Antibody variants against a Rhizoctonia solani Cyanovirin-N domain-containing protein

The starting design is an antibody Fv whose heavy-chain and light-chain loops rest on the loops and strands of a Cyanovirin-N domain-containing protein from Rhizoctonia solani. Every structure and binding effect described here is predicted by computation, not measured.

Target sequence: MRFTTIVTLSFITAAFGAPFAKRQEQLNGNVLFCTERDFAGVCARTPPTDGGCKGLNDIFNRNISSFQIEPEGAFVCVLWSDANCQGSNPGGWIRASIADLSVINFENTASSYQCKSA

Starting design: VH: EVQLVESGGGLVQPGGSLRLSCAASGFKFRHAGMNWVRQAPGKGLEWVGQIFRIGGSWTTHYAESVKGRFTISRDDSKNSLYLQMNSLKTEDTAVYYCARLRTVPPNGMGYWGQGTTVTVSS VL: DIVMTQTPLSLSVTPGQPASISCKSSQSLLRFYEMTYLNWVLQKPGQSPQRLIYEASKRASGVPDRFSGSGSGTDFTLKISRVEAEDVGVYYCMQSFLTVTFGQGTKLEIK

The two are predicted to dock like this:
């Protein structure tokens, strides 16, 4: 059992059972994903967290056709067909760029992704 | 080299119709969302509409000023984008550009054609 | 609908002097995913528009480094550190998330 000192001054001392809010550390680098192949269309670039599940929201949900890790090799990611990193995945960790997600049978399929340190 | 070449502009009377074409080359047209942008004489750029993929299907969006009168379509076998303009008004007089506006990266924004002129006049 | 407002609408600059153009959006362009969907486009006299700046601050390929973009949220600026004769034209800011909206344009002239 590990006691974690709350680094930020949280004024709320809940007796018994106040859960420590988990902050997942942001990875260095970005994922880039786009609604069209070859990194075209509407795109988003954002740093993932280490081990955190991220939803593909808005126009990106089940609507991405290309996915990239910037820079190549900074971390690895997996795409998931359902929200909350559930459902199917393409069977491996993405380490670089995939200009055409149909080559791994995941075009317009992902609803979430998660990344981790390589 | 990317090229976008518009054609089909001309003189038309109010209430008339006109169809513009845009021939694309130098990129994978079948995977690219496309836009129409116009510029009235002495005026700024005005977005007309787009066709791009949402959920695996080509979806169109239009500026309010043209909604219900203009229709964007594409023929991927001919690498061509179209703008069908119906019920034309004098305020539709403009140079019409075919454009790929969301090319990222490495070039940043997209590509524009040379434009074709539509004049709506009695 | 997002409204893009540019100031000034016209700018007359002595060669070698700096120029600054402001663009304000009616809604934040920092949407999801920490990405800003603000672009700058230049239309030189007699030419089609051409790309200049994307993601608020990134220069498109081939754009001289005297052009710089800055800003976030709703307030954006294009700066030209030293205006040259070839910089004449109309500058537009453009948002491009779900739909596309142009500012009114800023005409840059050499004095």
């Amino acid at each position: 059992m590990r006691f974690t000192t709350i680094v930020t001054l949280s004024f709320i001392t809940a007796a018994f059972g106040a859960p420590f809010a988990k902050r997942q550390e942001q990875l260095n680098g970005n994922v880039l994903f786009c609604t069209e192949r070859d990194f075209a269309g509407v795109c988003a670039r954002t740093p993932p967290t280490d081990g955190g599940c991220k939803g593909l929201n808005d126009i990106f949900n089940r609507n991405i056709s290309s996915f990239q890790i910037e820079p190549e090799g900074a971390f690895v990611c997996v795409l998931w067909s359902d929200a909350n990193c559930q459902g199917s995945n393409p069977g491996g960790w993405i380490r670089a760029s995939i200009a055409d997600l149909s080559v791994i049978n995941f075009e317009n399929t992902a609803s979430s992704y998660q990344c981790k340190s390589a | 080299e990317v090229q976008l070449v518009e054609s089909g502009g001309g003189l038309v009377q109010p209430g008339g119709s006109l169809r513009l074409s845009c021939a694309a080359s130098g990129f994978k047209f079948r995977h690219a969302g496309m836009n129409w942008v116009r510029q009235a004489p002495g005026k700024g750029l005005e977005w007309v509409g787009q066709i791009f993929r949402i959920g695996g299907s080509w979806t169109t969006h239009y500026a309010e000023s043209v909604k219900g009168r203009f229709t964007i379509s594409r023929d991927d076998s001919k690498n061509s984008l179209y703008l069908q303009m119906n019920s034309l008004k004098t305020e539709d007089t403009a140079v019409y550009y075919c454009a790929r506006l969301r090319t990222v990266p490495p070039n940043g924004m997209g590509y524009w054609g040379q434009g074709t002129t539509v004049t709506v006049s009695s | 609908d997002i409204v893009m407002t540019q100031t000034p609408l016209s700018l007359s600059v002595t060669p070698g002097q700096p120029a600054s153009i402001s663009c304000k959006s009616s809604q934040s362009l920092l949407r999801f995913y920490e990405m800003t969907y603000l672009n700058w486009v230049l239309q030189k006299p007699g030419q089609s528009p051409q790309r200049l700046i994307y993601e608020a601050s990134k220069r498109a390929s081939g754009v001289p480094d005297r052009f710089s973009g800055s800003g976030s949220g709703t307030d954006f600026t294009l700066k030209i550190s030293r205006v040259e004769a070839e910089d004449v034209g109309v500058y537009y800011c453009m948002q491009s998330f779900l739909t596309v909206t142009f500012g009114q344009g800023t005409k840059l002239e050499i004095k």

Numbering is sequential along each chain and follows no antibody scheme. Heavy-chain CDR-H1 meets the charged target loop from Glu36 to Asp38, CDR-H2 reaches target Ile59 and Asn63, and CDR-H3 lies against target Gly41 and Val42. The light chain covers the target strand from Cys43 to Thr46 and the target loop from Gly55 to Phe60. Each step mutates the incumbent, the best design so far, and is compared with it.

Step 1. What does heavy-chain p.Phe52Met do in CDR-H2? Prediction: The variant is expected to be a stronger binder and becomes the incumbent. Phenylalanine rests on target Ile59, whereas the more flexible methionine only grazes target Thr35, Glu36, Val42 and Ile59. Elsewhere, heavy-chain Val104 settles against target Cys43, and heavy-chain Lys28 loses its salt bridge to target Asp38. Methionine's own contacts do not explain the gain, though it may let the neighbouring loops sit better.

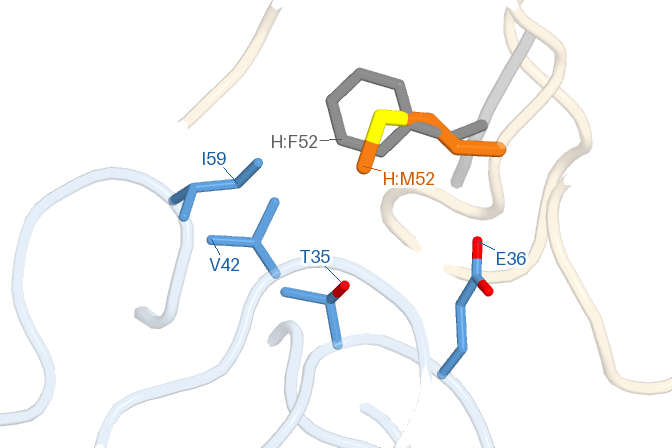
Heavy-chain p.Phe52Met, with the old side chain gray, the new one orange, and target Thr35, Glu36, Val42 and Ile59 blue. Dashes in these pictures mark polar contacts in a single prediction; some don't hold up in repeat predictions, and the text doesn't count them.

Step 2. How does light-chain p.Leu98Val fare in CDR-L3? Prediction: Predicted affinity is about unchanged, and the incumbent stays. Leucine brushes target Ile59, and valine makes similarly faint contact with target Val42 and Ile59. Either hydrophobic side chain seems adequate at so lightly engaged a position.

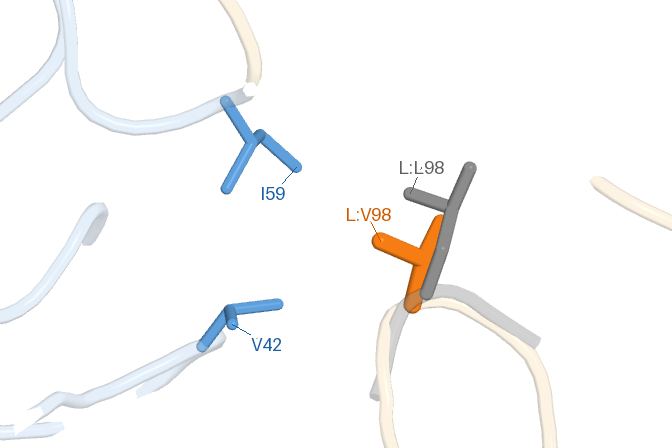
Light-chain p.Leu98Val beside target Val42 and Ile59.

Step 3. What follows from light-chain p.Tyr37Val in CDR-L1? Prediction: The variant scores below the incumbent and is set aside. The tyrosine hydroxyl forms a hydrogen bond to the backbone of target Cys43. The variant cannot be placed reliably, but valine is shorter and has no hydroxyl, so loss of that bond is a plausible cause.

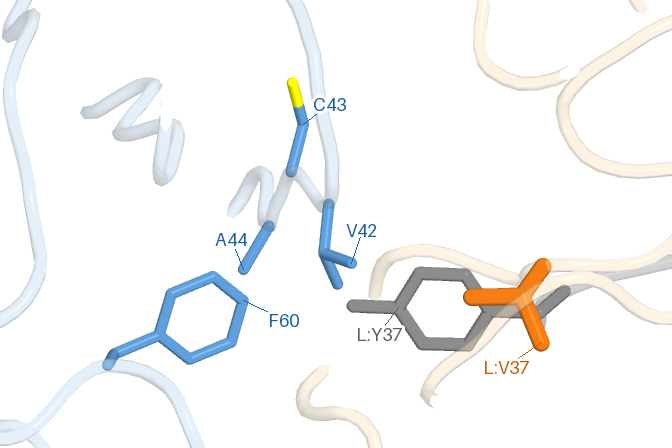
Light-chain p.Tyr37Val with target Val42, Cys43, Ala44 and Phe60.

Step 4. What happens when light-chain p.Met35Asp in CDR-L1 accompanies light-chain p.Phe97Leu in CDR-L3? Prediction: Predicted affinity falls sharply, and neither mutation is kept. In the incumbent, the methionine lies against target Cys43 and Ala44, and the phenylalanine against target Val42. The new contacts are uncertain. Aspartate may put a charge on a nonpolar patch, and leucine may cover less surface than the ring, but their effects cannot be separated.

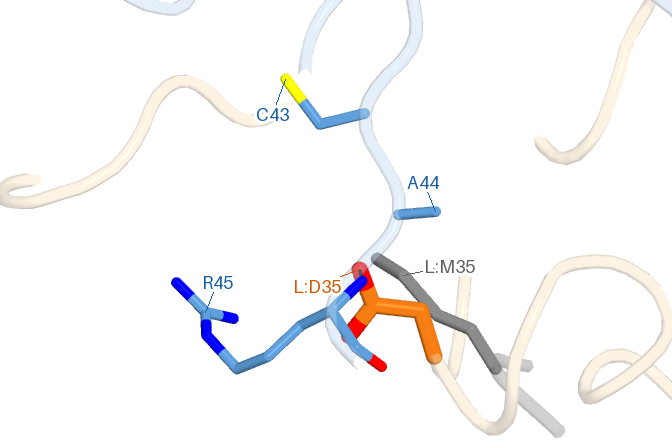
Light-chain p.Met35Asp with target Cys43, Ala44 and Arg45.

Step 5. How do heavy-chain p.Gly33Phe in CDR-H1 and p.Arg102Phe in CDR-H3 act together? Prediction: The pair scores about level with the incumbent, which remains in place. Heavy-chain Phe33 keeps glycine's backbone hydrogen bond to target Glu36 and adds packing against target Thr35 and Val42. Heavy-chain Phe102 keeps arginine's packing and backbone hydrogen bond with target Gly41 and also reaches target Val42. Heavy-chain Arg100 gains a salt bridge to target Glu36, light-chain Leu98 closes on target Ile59, and the backbone bond to target Asn63 passes from heavy-chain Gly55 to Arg53. The added contacts bring no clear predicted benefit.

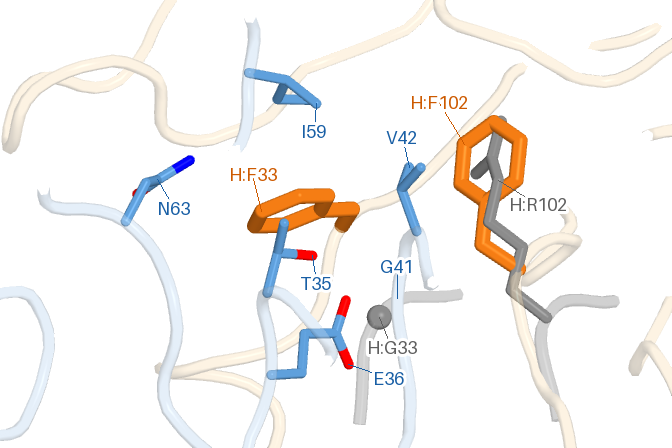
Heavy-chain p.Arg102Phe and p.Gly33Phe among target Thr35, Glu36, Gly41, Val42, Ile59 and Asn63.

Step 6. What is the effect of heavy-chain p.Gly33Ala in CDR-H1? Prediction: This variant is expected to be a weaker binder, so glycine stays. The glycine backbone forms a hydrogen bond to target Glu36, while the alanine variant has no dependable modelled arrangement. Simple crowding is a doubtful explanation, since the much larger phenylalanine is tolerated alongside its partner mutation in step 5. The contacts leave this result unexplained.

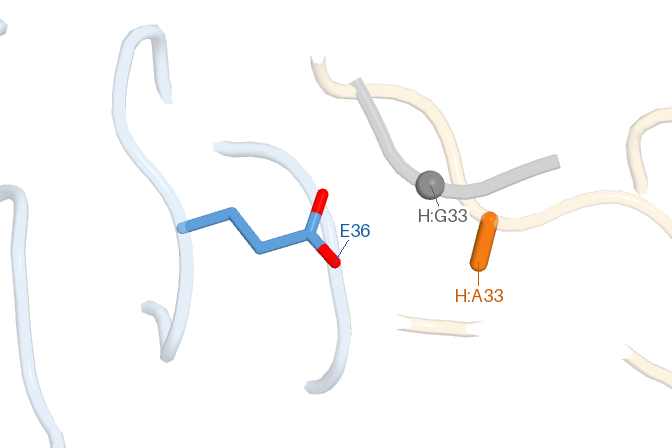
Heavy-chain p.Gly33Ala next to target Glu36.

Step 7. What comes of combining heavy-chain p.His31Lys in CDR-H1 with light-chain p.Tyr33Val in CDR-L1? Prediction: The combination scores far below the incumbent and is dropped. The histidine leans on target Arg37 and forms hydrogen bonds to target Arg37 and Asp38. The tyrosine nestles among target Phe33, Ala44, Thr46 and Phe60 and bonds to the backbone of target Gly55 and Asn57. The variant's placement is uncertain. Valine probably cannot fill the tyrosine's site, and lysine may be repelled by target Arg37, but neither mutation is tested alone.

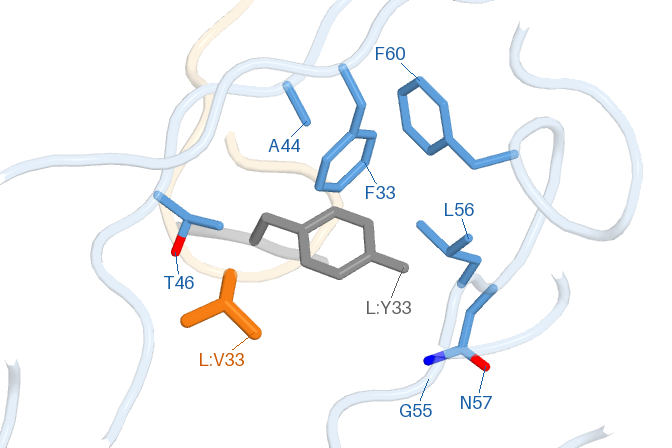
Light-chain p.Tyr33Val, overlaid on the earlier design's pose, with target Phe33, Ala44, Thr46, Gly55, Leu56, Asn57 and Phe60.

Step 8. What do heavy-chain p.Ala32Lys in CDR-H1 and p.Ile54Thr in CDR-H2 do together? Prediction: Predicted affinity rises, and both mutations enter the incumbent. Alanine only skims target Glu36, whereas lysine extends along target Asp38 and Ala40 and forms a salt bridge with that aspartate. Threonine, like isoleucine, makes only glancing contact with target Asn63. Light-chain Leu98 gains packing against target Ile59, while heavy-chain Arg102 loses its backbone bond to target Gly41 and light-chain Met35 eases off target Cys43. The new charge pair is a plausible contributor, though this step does not isolate it.

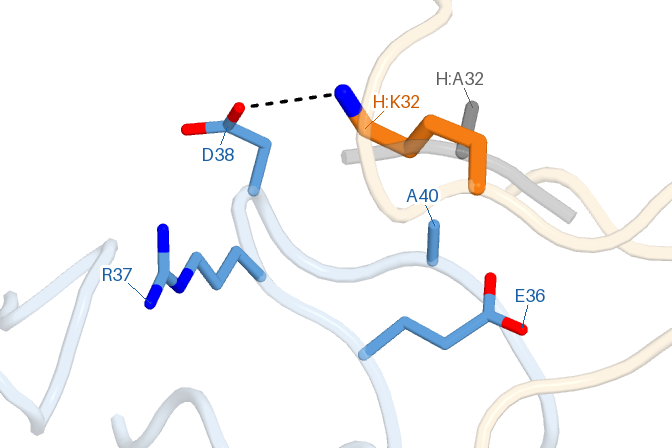
Heavy-chain p.Ala32Lys with target Glu36, Arg37, Asp38 and Ala40.

Step 9. How does heavy-chain p.Lys32Pro fare in CDR-H1? Prediction: It scores below the incumbent, which keeps its lysine. The salt bridge to target Asp38 and the packing against target Asp38 and Ala40 give way to faint contact with target Glu36 and Ala40. Light-chain Tyr33 and Met35 gain packing against target Leu56 and Cys43, respectively, apparently without making up the difference. Proline's constrained backbone may also suit this loop poorly.

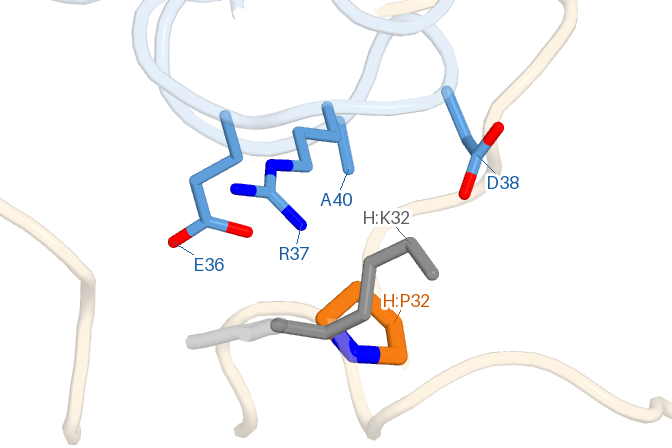
Heavy-chain p.Lys32Pro with target Glu36, Arg37, Asp38 and Ala40.

Step 10. What happens with heavy-chain p.Lys28Asp and p.Lys32Pro together in CDR-H1? Prediction: The variant is expected to be a much weaker binder and is not kept. In the incumbent, heavy-chain Lys28 just reaches target Asp38, and heavy-chain Lys32 forms a salt bridge with it. No trustworthy arrangement emerges for the variant. The drop exceeds that for proline alone, suggesting an added cost from aspartate, perhaps through repulsion by target Asp38.

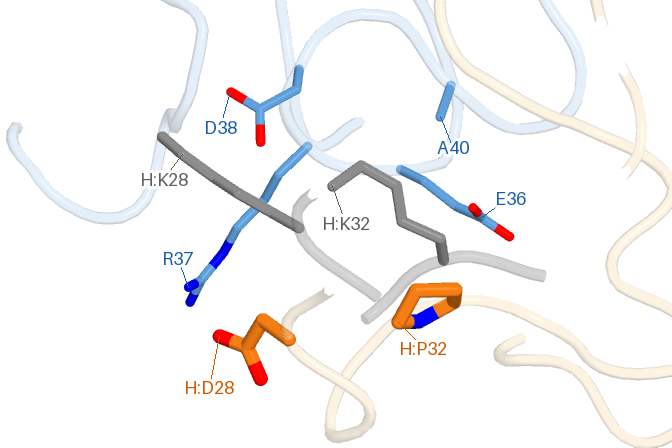
Heavy-chain p.Lys32Pro and p.Lys28Asp with target Glu36, Arg37, Asp38 and Ala40.

Step 11. What follows from heavy-chain p.Lys32Ser in CDR-H1 with light-chain p.Met35Phe in CDR-L1? Prediction: The pair scores above the incumbent, and both mutations are carried forward. Serine gives up the salt bridge to target Asp38 and sits lightly by target Glu36, Arg37 and Ala40. Its neighbour, heavy-chain His31, gains a backbone hydrogen bond with target Arg37, plus packing and a hydrogen bond with target Asp38. Phenylalanine keeps methionine's contact with target Ala44 and Arg45 and adds target Cys43. Packing is lost between heavy-chain Arg102 and target Val42, and between light-chain Phe32 and target Asn57. The small serine may let the histidine approach, and the ring may cover the strand better, but neither mutation can take the credit alone.

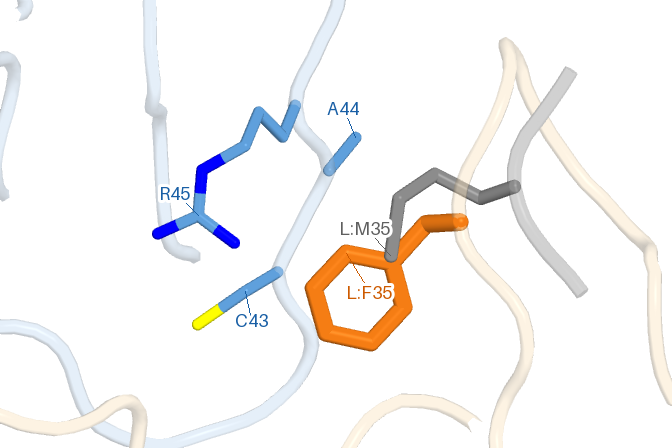
Light-chain p.Met35Phe with target Cys43, Ala44 and Arg45.

Step 12. What does heavy-chain p.Gly56Asn do in CDR-H2? Prediction: The variant is expected to be a stronger binder and takes over as incumbent. Glycine scarcely meets target Asn108, whereas asparagine forms a hydrogen bond to it, as now does the backbone of heavy-chain Gly55. The backbone of heavy-chain Pro105 also bonds to target Arg45. Light-chain Phe32 replaces light-chain Tyr37 and Phe97 against target Val42, and light-chain Phe35 loses its packing with target Cys43. Pairing an amide with a polar target side chain probably contributes to the gain.

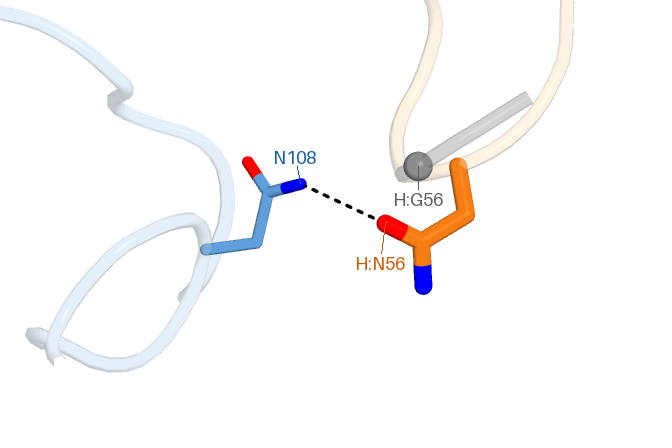
Heavy-chain p.Gly56Asn beside target Asn108.

Step 13. What is the effect of light-chain p.Glu55Arg in CDR-L2? Prediction: Predicted affinity falls steeply, and glutamate is retained. It lies against target Arg45 and forms a salt bridge with it. The variant cannot be positioned with confidence, but reversing the charge likely turns that attraction into repulsion.

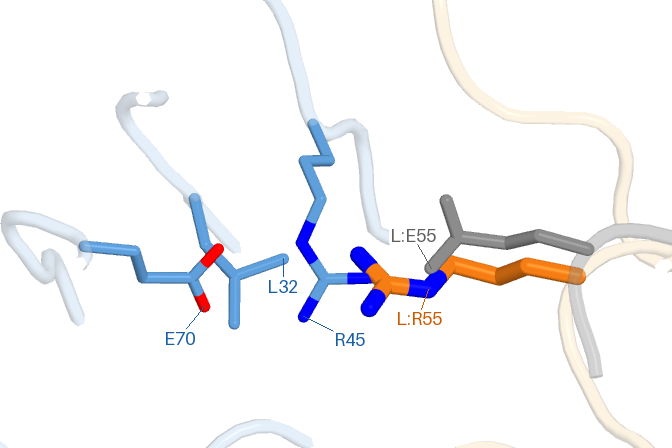
Light-chain p.Glu55Arg, overlaid on the earlier design's pose, with target Leu32, Arg45 and Glu70.

Step 14. How does heavy-chain p.Arg102Val fare in CDR-H3? Prediction: It scores far below the incumbent and is set aside. Arginine rests on target Gly41, and their backbones share a hydrogen bond, whereas valine holds no consistent contact. Heavy-chain His31 also loses its backbone bond to target Arg37 and its packing and hydrogen bond with target Asp38. Heavy-chain Thr103 picks up a bond to the backbone of target Gly41, and light-chain Phe35 and Phe97 regain target Cys43 and Val42, respectively, without offsetting the loss. Since phenylalanine preserves the local contacts in step 5, valine's short, branched shape seems a likelier cause than the missing charge.

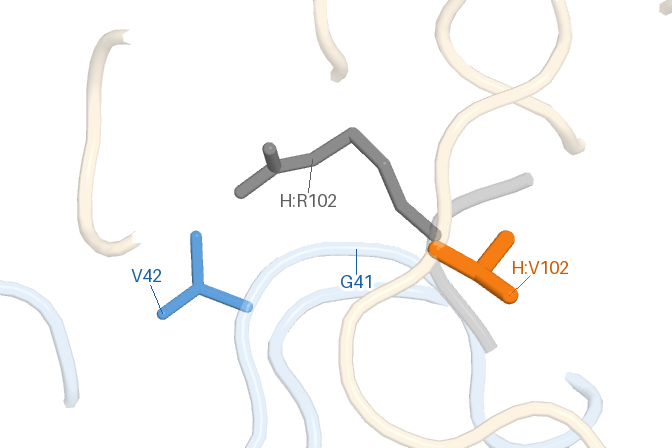
Heavy-chain p.Arg102Val with target Gly41 and Val42.

Which design ranks highest overall? It is the incumbent from step 12, which is expected to be a much stronger binder than the starting design and has a confidently predicted interface. Relative to the start, it carries heavy-chain p.Ala32Ser, p.Phe52Met, p.Ile54Thr and p.Gly56Asn, and light-chain p.Met35Phe.

Final design: VH: EVQLVESGGGLVQPGGSLRLSCAASGFKFRHSGMNWVRQAPGKGLEWVGQIMRTGNSWTTHYAESVKGRFTISRDDSKNSLYLQMNSLKTEDTAVYYCARLRTVPPNGMGYWGQGTTVTVSS VL: DIVMTQTPLSLSVTPGQPASISCKSSQSLLRFYEFTYLNWVLQKPGQSPQRLIYEASKRASGVPDRFSGSGSGTDFTLKISRVEAEDVGVYYCMQSFLTVTFGQGTKLEIK

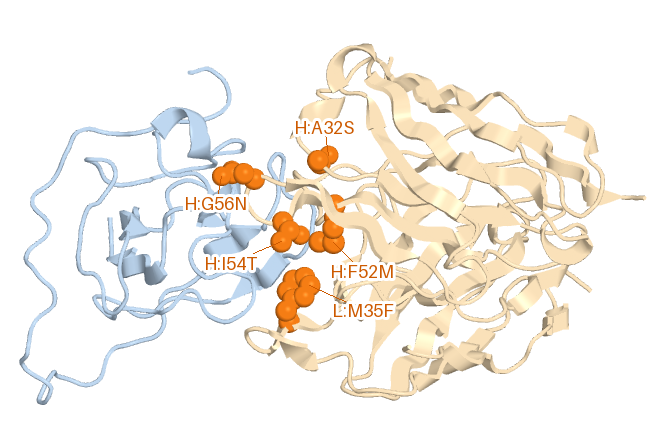
The whole final complex, with the target pale blue, the binder pale orange and side chains that differ from the start as orange spheres.

What does this target want from a binder? On the light chain, the predictions favor aromatic side chains around the target strand. Light-chain Tyr33 fills the site beside target Phe33 and Phe60, light-chain Phe35 covers target Ala44 and Arg45, and light-chain Tyr37 bonds to the backbone of target Cys43, though only the last position is tested alone. They also favor an acidic residue at light-chain position 55, opposite target Arg45.

On the heavy chain, the predictions favor hydrogen bonds to the target's loops: from His31 to target Arg37 and Asp38, from the Gly33 backbone to target Glu36, from Asn56 to target Asn108, and from the Arg102 backbone to target Gly41. Flexible methionine is preferred to phenylalanine at heavy-chain position 52, and both lysine and serine at heavy-chain position 32 appear in improved pairs.

The predictions disfavor valine at light-chain position 37 or heavy-chain position 102, arginine at light-chain position 55, and proline at heavy-chain position 32, especially with aspartate at 28. Alanine at heavy-chain position 33 also fares poorly. Paired mutations add a caution against shrinking light-chain Tyr33 or Phe97, or placing aspartate at light-chain position 35 or lysine at heavy-chain position 31. Extra contacts alone do not guarantee a rise in predicted affinity.